Engineer: A tyrosine on a target loop lies against two helices of our 93-residue minibinder. The target is Ubiquitin 3 binding protein But2 C-terminal domain-containing protein.

Target sequence: MYLKSLLLTTSLLAGAASALPTAQDLSARALCTPQDHSGFTVRINSTDDLNDKIVSISGDVVGVDLPTTDSVIWPYSDGKKIFMPGPGYKYLIPGYLYSTTTEVTACGKQLKFSKDLPTTGVAETDVFTTSCDLQGTFYLAVEYDWSWKACPRVGGDGWTIHRDATREGCRDVKLKMIYGPPV

Starting binder: NEEGLSPEERRAAREERFEDRLILFKAAQMRAQAENARRKGLPPRFNTPLARKRIRQFKRAYQRVLDSPDFEEELEQAKEELFQEFVAELAAQ

Predicted structure:
């Protein structure tokens, strides 16, 4: 508490800048502190025409420009888990990264939310983290890596959200987190 | 299902279920705060003293029912009652 105030008034500490916080680093840390128990909506951050599209869900399919939409996603985080409340706030709907095998495939790992985790394949639940830039914008990340792919949806219109996908047509994106309820 | 669990295992399972319920309670509070603020033409506020008070009461309710044979029902009832009281107090502000 007093340490934060003191560090803001003392310009800089010399030495190992990458290992020790400076006054600017502490200000960025204050801006980049995740809001535990605060829900967030997600928008694509990219240099192309997907930029600023809001991420939504249909069934367990998470993406943008989906032909049908149940809702925008409004996940909450706790530790390295993300989830959405179910109807009546009676249960959690976990978010996870899904792959059909443990081996790397062209589809990578797909971001999904569903009440029940799949009984086949691999579902990773405890991998979600938050990163932010120097302007204080938060990004959803996996093990502190904010690199995602938006890929054309297989068998239909729209885009799905993936990690490590190499499939043709996938685009590099970040997932901007906007804390608070959807408006 | 708690069949076959030792008392210690039962408590650990109940604690995990309570942590989920607590997260859901906080999410419901945020929804109600946003709706109330929208209705009044104000920006929403979260993590308020009122919200924190009701969270503390829910944690105490958990401790009171922790060893009850009707744990799930009693915990859910406490959650709903405390949430409805929160909504009523929020509207009165």
């Amino acid at each position: 508490m007093y340490l934060k105030s003191l560090l803001l008034t003392t310009s800089l500490l010399a030495g190992a800048a990458s290992a020790l916080p400076t006054a600017q680093d502490l200000s960025a840390r204050a801006l980049c502190t995740p809001q535990d128990h605060s829900g967030f909506t997600v928008r694509i951050n990219s240099t192309d025409d997907l930029n600023d599209k809001i991420v939504s869900i249909s069934g367990d399919v998470v993406g943008v420009d989906l032909p049908t939409t149940d809702s925008v996603i409004w996940p909450y985080s706790d530790g390295k888990k993300i989830f959405m409340p179910g109807p009546g706030y009676k249960y959690l709907i976990p978010g996870y990264l899904y792959s059909t095998t443990t081996e790397v495939t062209a589809c990578g790992k797909q971001l999904k939310f569903s009440k029940d985790l799949p009984t086949t394949g691999v579902a990773e639940t405890d991998v979600f983290t938050t990163s932010c830039d120097l302007q204080g914008t938060f990004y959803l990340a996996v093990e502190y890596d904010w690199s995602w792919k938006a890929c054309p949806r297989v068998g239909g219109d729209g885009w799905t959200i993936h990690r490590d996908a190499t499939r043709e047509g996938c685009r590099d994106v970040k997932l901007k987190m906007i804390y608070g309820p959807p408006v | 299902n708690e069949e076959g669990l030792s008392p210690e295992e039962r408590r650990a399972a109940r604690e995990e279920r309570f942590e989920d319920r607590l997260i859901l309670f906080k999410a419901a509070q945020m929804r109600a705060q946003a709706e109330n603020a929208r209705r009044k033409g104000l920006p929403p506020r979260f993590n308020t003293p009122l919200a924190r008070k009701r969270i503390r009461q829910f944690k105490r309710a958990y401790q009171r029912v922790l060893d009850s044979p009707d744990f799930e029902e009693e915990l859910e009832q406490a959650k709903e009652e405390l949430f409805q009281e929160f909504v009523a107090e929020l509207a009165a502000q």

Analyst: That is the target's Tyr89. Every structure here, and every gain, loss or lack of change, is computed rather than measured.

Engineer: Binder Leu24, in helix 1, rests against the target's Pro85, Tyr89, Tyr91 and Leu92. Say we change leucine 24 to methionine. Gain, loss, or no real change in binding?

Analyst: A large predicted loss, and the mutant has no reliable placement on the target. This hydrophobic patch probably suits branched leucine better than a longer, more flexible chain.

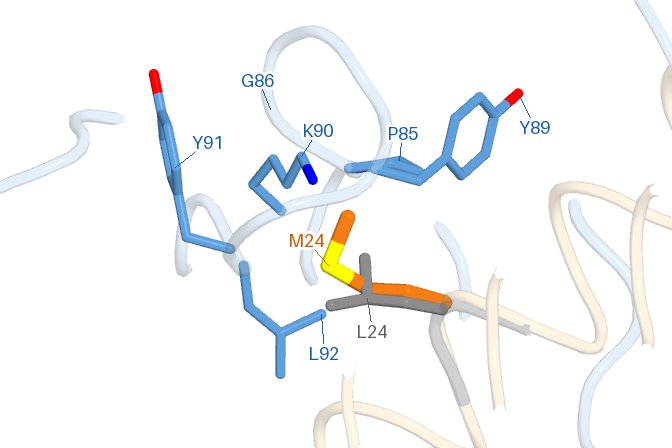
Leucine 24 to methionine, overlaid on the earlier pose, with the old side chain gray, the new one orange, and target residues including Pro85, Tyr89, Tyr91 and Leu92 blue. Throughout, dashed lines are the polar contacts of just the one model drawn; the description keeps to bonds found in a majority of the models.

Engineer: Asp20, in the same helix, touches target Leu92. Does aspartate 20 to asparagine leave binding unchanged?

Analyst: Yes, essentially unchanged in the prediction. Asparagine still touches Leu92, suggesting that the charge matters little. The starting design remains the current lead.

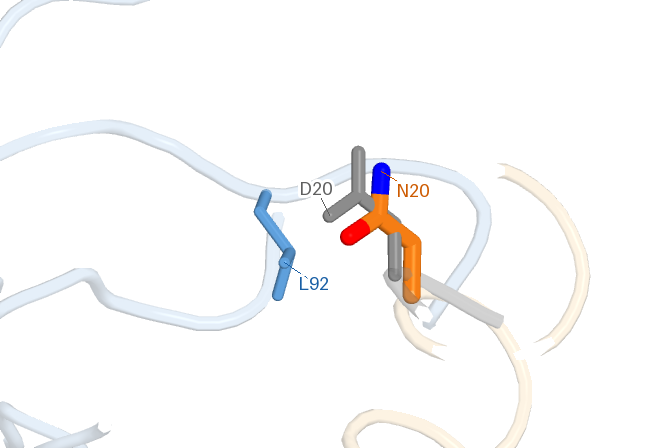
Aspartate 20 to asparagine, beside target Leu92.

Engineer: Arg38 in helix 1 grazes target Pro182 and Val183. I'm worried arginine 38 to asparagine might wreck binding. Should I be?

Analyst: Yes, binding is predicted to worsen sharply, with no dependable pose. Such faint contacts don't explain that, though asparagine's poor fit in helices may contribute.

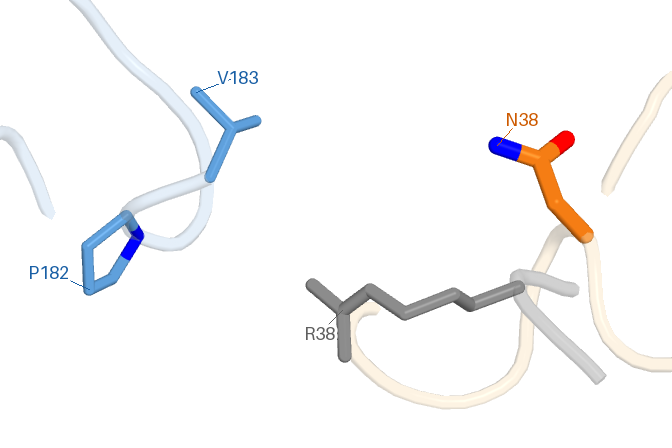
Arginine 38 to asparagine, overlaid on the earlier pose near target Pro182 and Val183.

Engineer: Phe46, in a binder loop, leans on target Pro181. Say we change phenylalanine 46 to leucine. Gain, loss, or neither?

Analyst: A large computed loss, with no convincing bound arrangement. Leucine is hydrophobic too, so the phenyl ring's particular shape may matter.

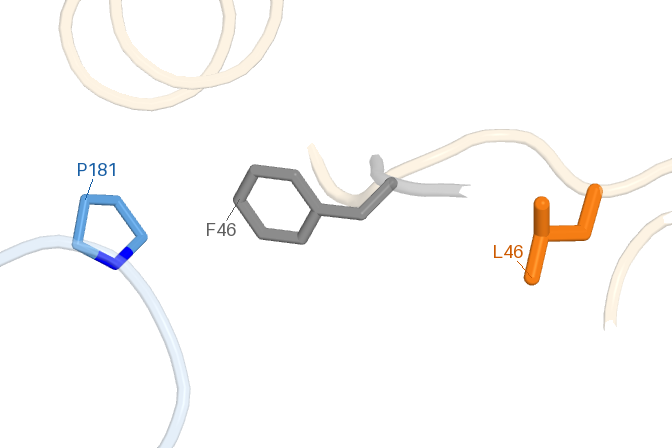
Phenylalanine 46 to leucine, overlaid on the earlier pose beside target Pro181.

Engineer: Glu76 in helix 3 forms a salt bridge with target Lys90. Does glutamate 76 to lysine leave binding unchanged?

Analyst: No, predicted binding falls steeply, and the pose becomes uncertain. Reversing the charge likely turns attraction to Lys90 into repulsion.

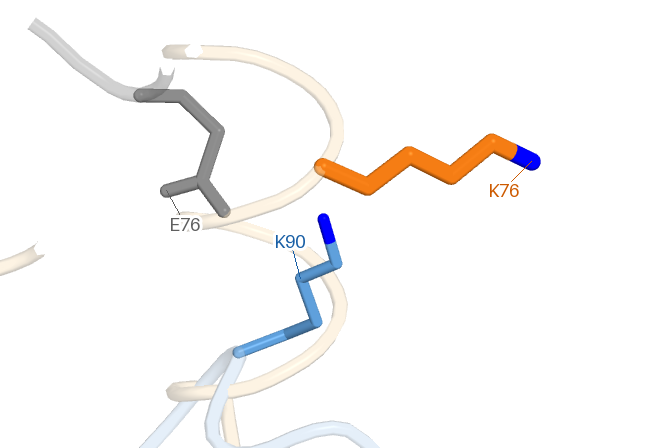
Glutamate 76 to lysine, overlaid on the earlier pose beside target Lys90.

Engineer: Arg31 in helix 1 only brushes target Trp74 and Tyr89. Should I worry about arginine 31 to aspartate?

Analyst: No, it is predicted to enhance binding greatly. Asp31 hydrogen-bonds to target Tyr76 and Tyr89 and nestles against Tyr76. A short carboxylate seems well placed to accept bonds from their hydroxyls. Binder Leu24 also gains target Lys90, while binder Met30 and Phe46 reach target His37, with Phe46 leaving Pro181. This mutant becomes the current lead.

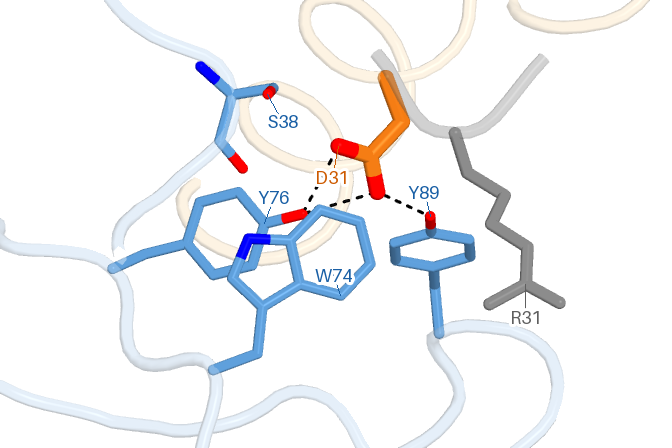
Arginine 31 to aspartate, among target Ser38, Trp74, Tyr76 and Tyr89.

Engineer: Binder loop residue Asn47 skims target Asp36. Keeping Asp31, say we change asparagine 47 to aspartate. Gain, loss, or no real change?

Analyst: A large modelled loss. Asp47 has no lasting target contact, the binder shifts, and its Asp31 loses both the hydrogen bond and the packing with target Tyr76. Repulsion from Asp36 may drive the move.

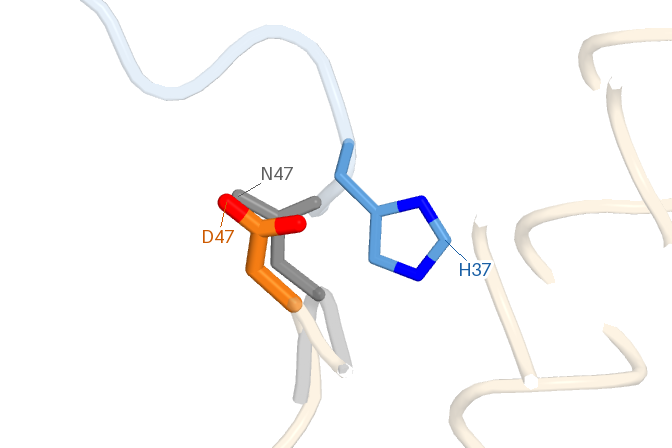
Asparagine 47 to aspartate near target His37, with the old binder overlaid on the new pose.

Engineer: Ala12 in helix 1 makes no consistent target contact. Does alanine 12 to glutamate leave binding unchanged?

Analyst: No, predicted binding goes down. Glu12 finds no partner on the target either, yet the pose moves, parting binder Asp31 from target Tyr76 and binder Phe46 from target Ser38. Local contacts don't explain the shift.

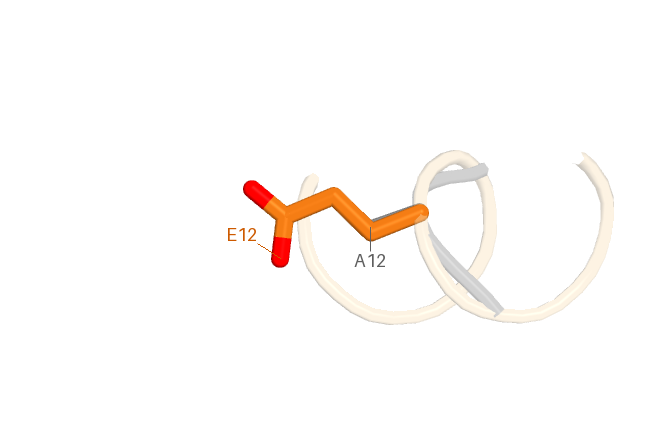
Alanine 12 to glutamate, with the old binder overlaid on the new pose and no target residue close enough to draw.

Engineer: In the current lead, Phe46 lies against target Asp36, His37 and Ser38. Might phenylalanine 46 to tyrosine wreck binding?

Analyst: Yes, binding is expected to be far worse. Tyr46 sits on target Pro181 instead, and in the shifted pose binder Met30 loses target His37 and Ser38, while Asp31 loses its bond to target Tyr76. The added hydroxyl may not fit where the plain ring does.

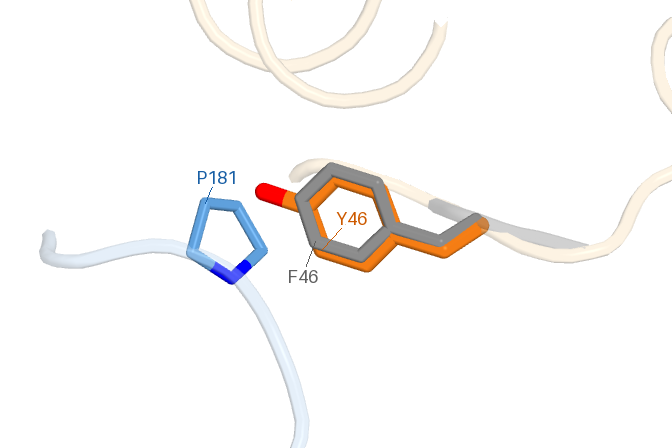
Phenylalanine 46 to tyrosine beside target Pro181, with the old binder overlaid on the new pose.

Engineer: Met30 in helix 1 contacts target His37 and Ser38. Say we change methionine 30 to alanine. Gain, loss, or neither?

Analyst: A predicted gain. Ala30 keeps Ser38 and gives up His37. Losing a contact doesn't explain an improvement, but a small, helix-favoring residue may ease crowding. The current lead now carries Ala30 and Asp31.

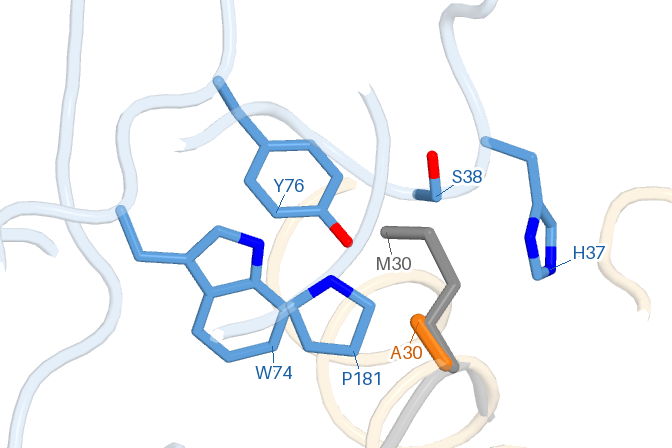
Methionine 30 to alanine near target His37, Ser38, Trp74, Tyr76 and Pro181, with the old binder overlaid on the new pose.

Engineer: Ala51 in helix 2 has no stable target contact. Does alanine 51 to methionine leave binding unchanged?

Analyst: No, computed binding drops sharply. Met51 gains no steady contact, and binder Ala30 and Phe46 both lose target Ser38. The extra bulk may disturb how the neighboring binder loop sits.

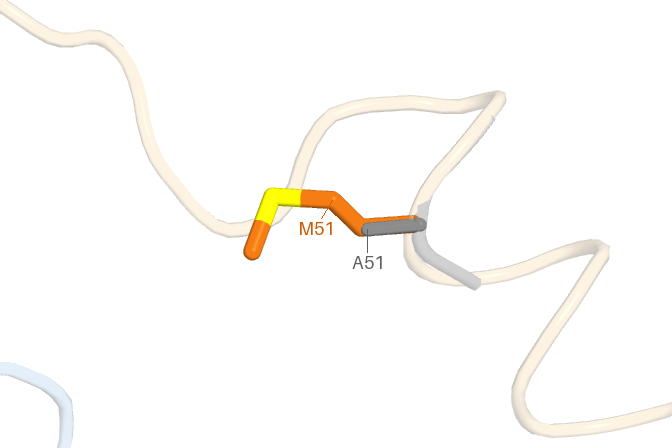
Alanine 51 to methionine, with the old binder overlaid on the new pose and no target residue close enough to draw.

Engineer: Ile23 in helix 1 presses against target Asp78 and Phe83. Should isoleucine 23 to valine worry me?

Analyst: Yes, binding is predicted to worsen greatly. Val23 keeps both partners, but binder Ala30 and Phe46 lose target Ser38. Isoleucine's extra carbon may help seat the helix.

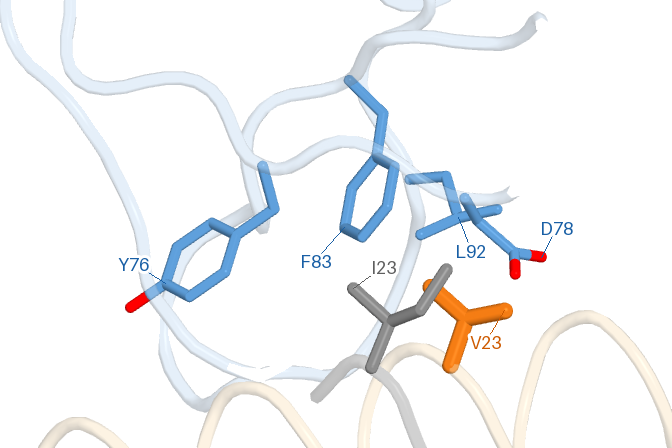
Isoleucine 23 to valine, among target Tyr76, Asp78, Phe83 and Leu92.

Engineer: Back at binder Ala51, with no steady target partner, say we change alanine 51 to leucine. Gain, loss, or no real change?

Analyst: A large predicted loss. Leu51 grazes target His37, and binder Asp31, Ala34 and Phe46 gain target Trp74, Pro181 and Tyr179 respectively, but Ala30 loses Ser38. As with methionine, bulk here seems to distort the fit.

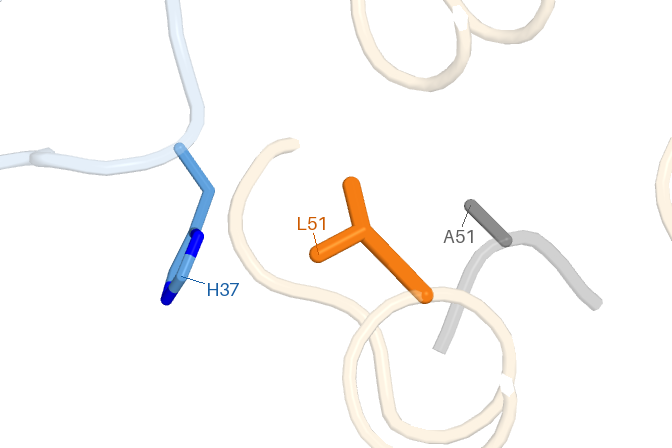
Alanine 51 to leucine, beside target His37.

Engineer: Ala28 in helix 1 sits against target Tyr89. Does alanine 28 to glycine leave binding unchanged?

Analyst: No, modelled binding falls a long way. Gly28 hardly reaches Tyr89, and a regained salt bridge from binder Glu76 to target Lys90 doesn't compensate. Removing the methyl probably costs both packing and helix stability.

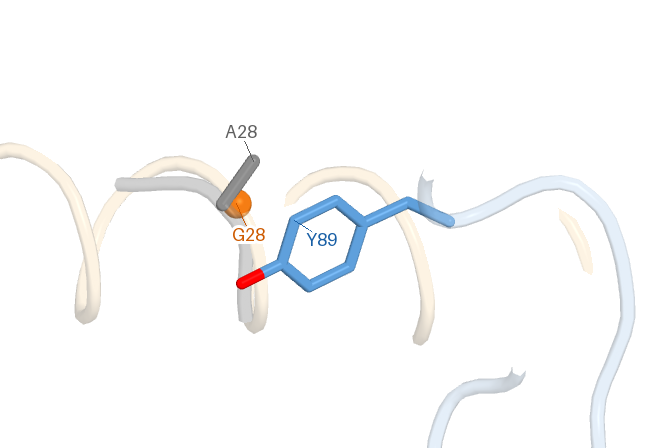
Alanine 28 to glycine, beside target Tyr89.

Engineer: Lys79 in helix 3 hydrogen-bonds to target Tyr89's backbone in the starting design, but only brushes that residue now. I'm worried about lysine 79 to glutamine. Should I be?

Analyst: Yes, predicted binding is far worse. Gln79 has no lasting target contact, and binder Asp31 stops packing against Tyr89. Lysine's reach or charge may help position that target loop.

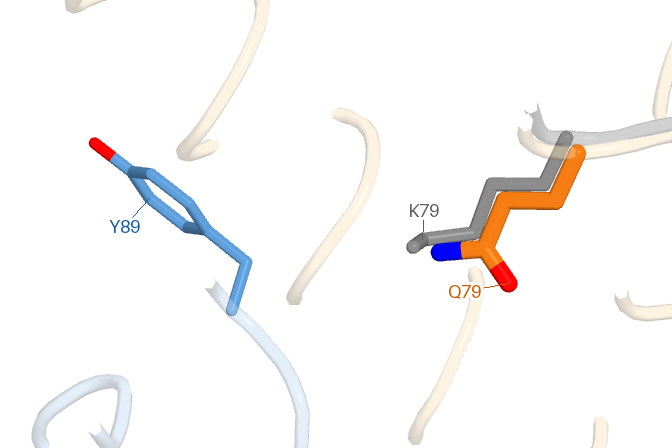
Lysine 79 to glutamine, near target Tyr89.

Engineer: Which design is best overall?

Analyst: The one combining arginine 31 to aspartate with methionine 30 to alanine. It is predicted to bind far better than the start, with a confidently modelled interface.

Final binder: NEEGLSPEERRAAREERFEDRLILFKAAQADAQAENARRKGLPPRFNTPLARKRIRQFKRAYQRVLDSPDFEEELEQAKEELFQEFVAELAAQ

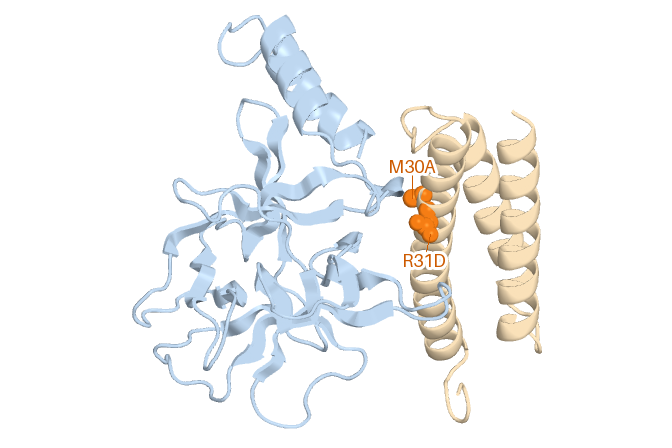
The final complex, with the target pale blue, the binder pale orange, and binder Ala30 and Asp31 as orange spheres.

Engineer: What does this target want from a binder?

Analyst: The predictions favor a helix with closely fitted hydrophobic side chains: Ile23 against target Asp78 and Phe83, and Leu24 against target Pro85 and Tyr89 through Leu92. Small residues follow, with Ala27 on target Tyr76 and Tyr89, Ala28 on Tyr89, and Ala30 on Ser38. Binder position 31 favors a short hydrogen-bond acceptor, aspartate, which retains its bond to Tyr89 in the final design. The binder loop favors Phe46 by target Ser38, while position 20 tolerates aspartate or asparagine.

They also favor keeping binder Arg38, Glu76 and Lys79, although none is a main contact in the final complex. They disfavor reshaping binder positions 23, 24 or 46, glycine at 28, bulk at 51, and negative charge at 12 or 47.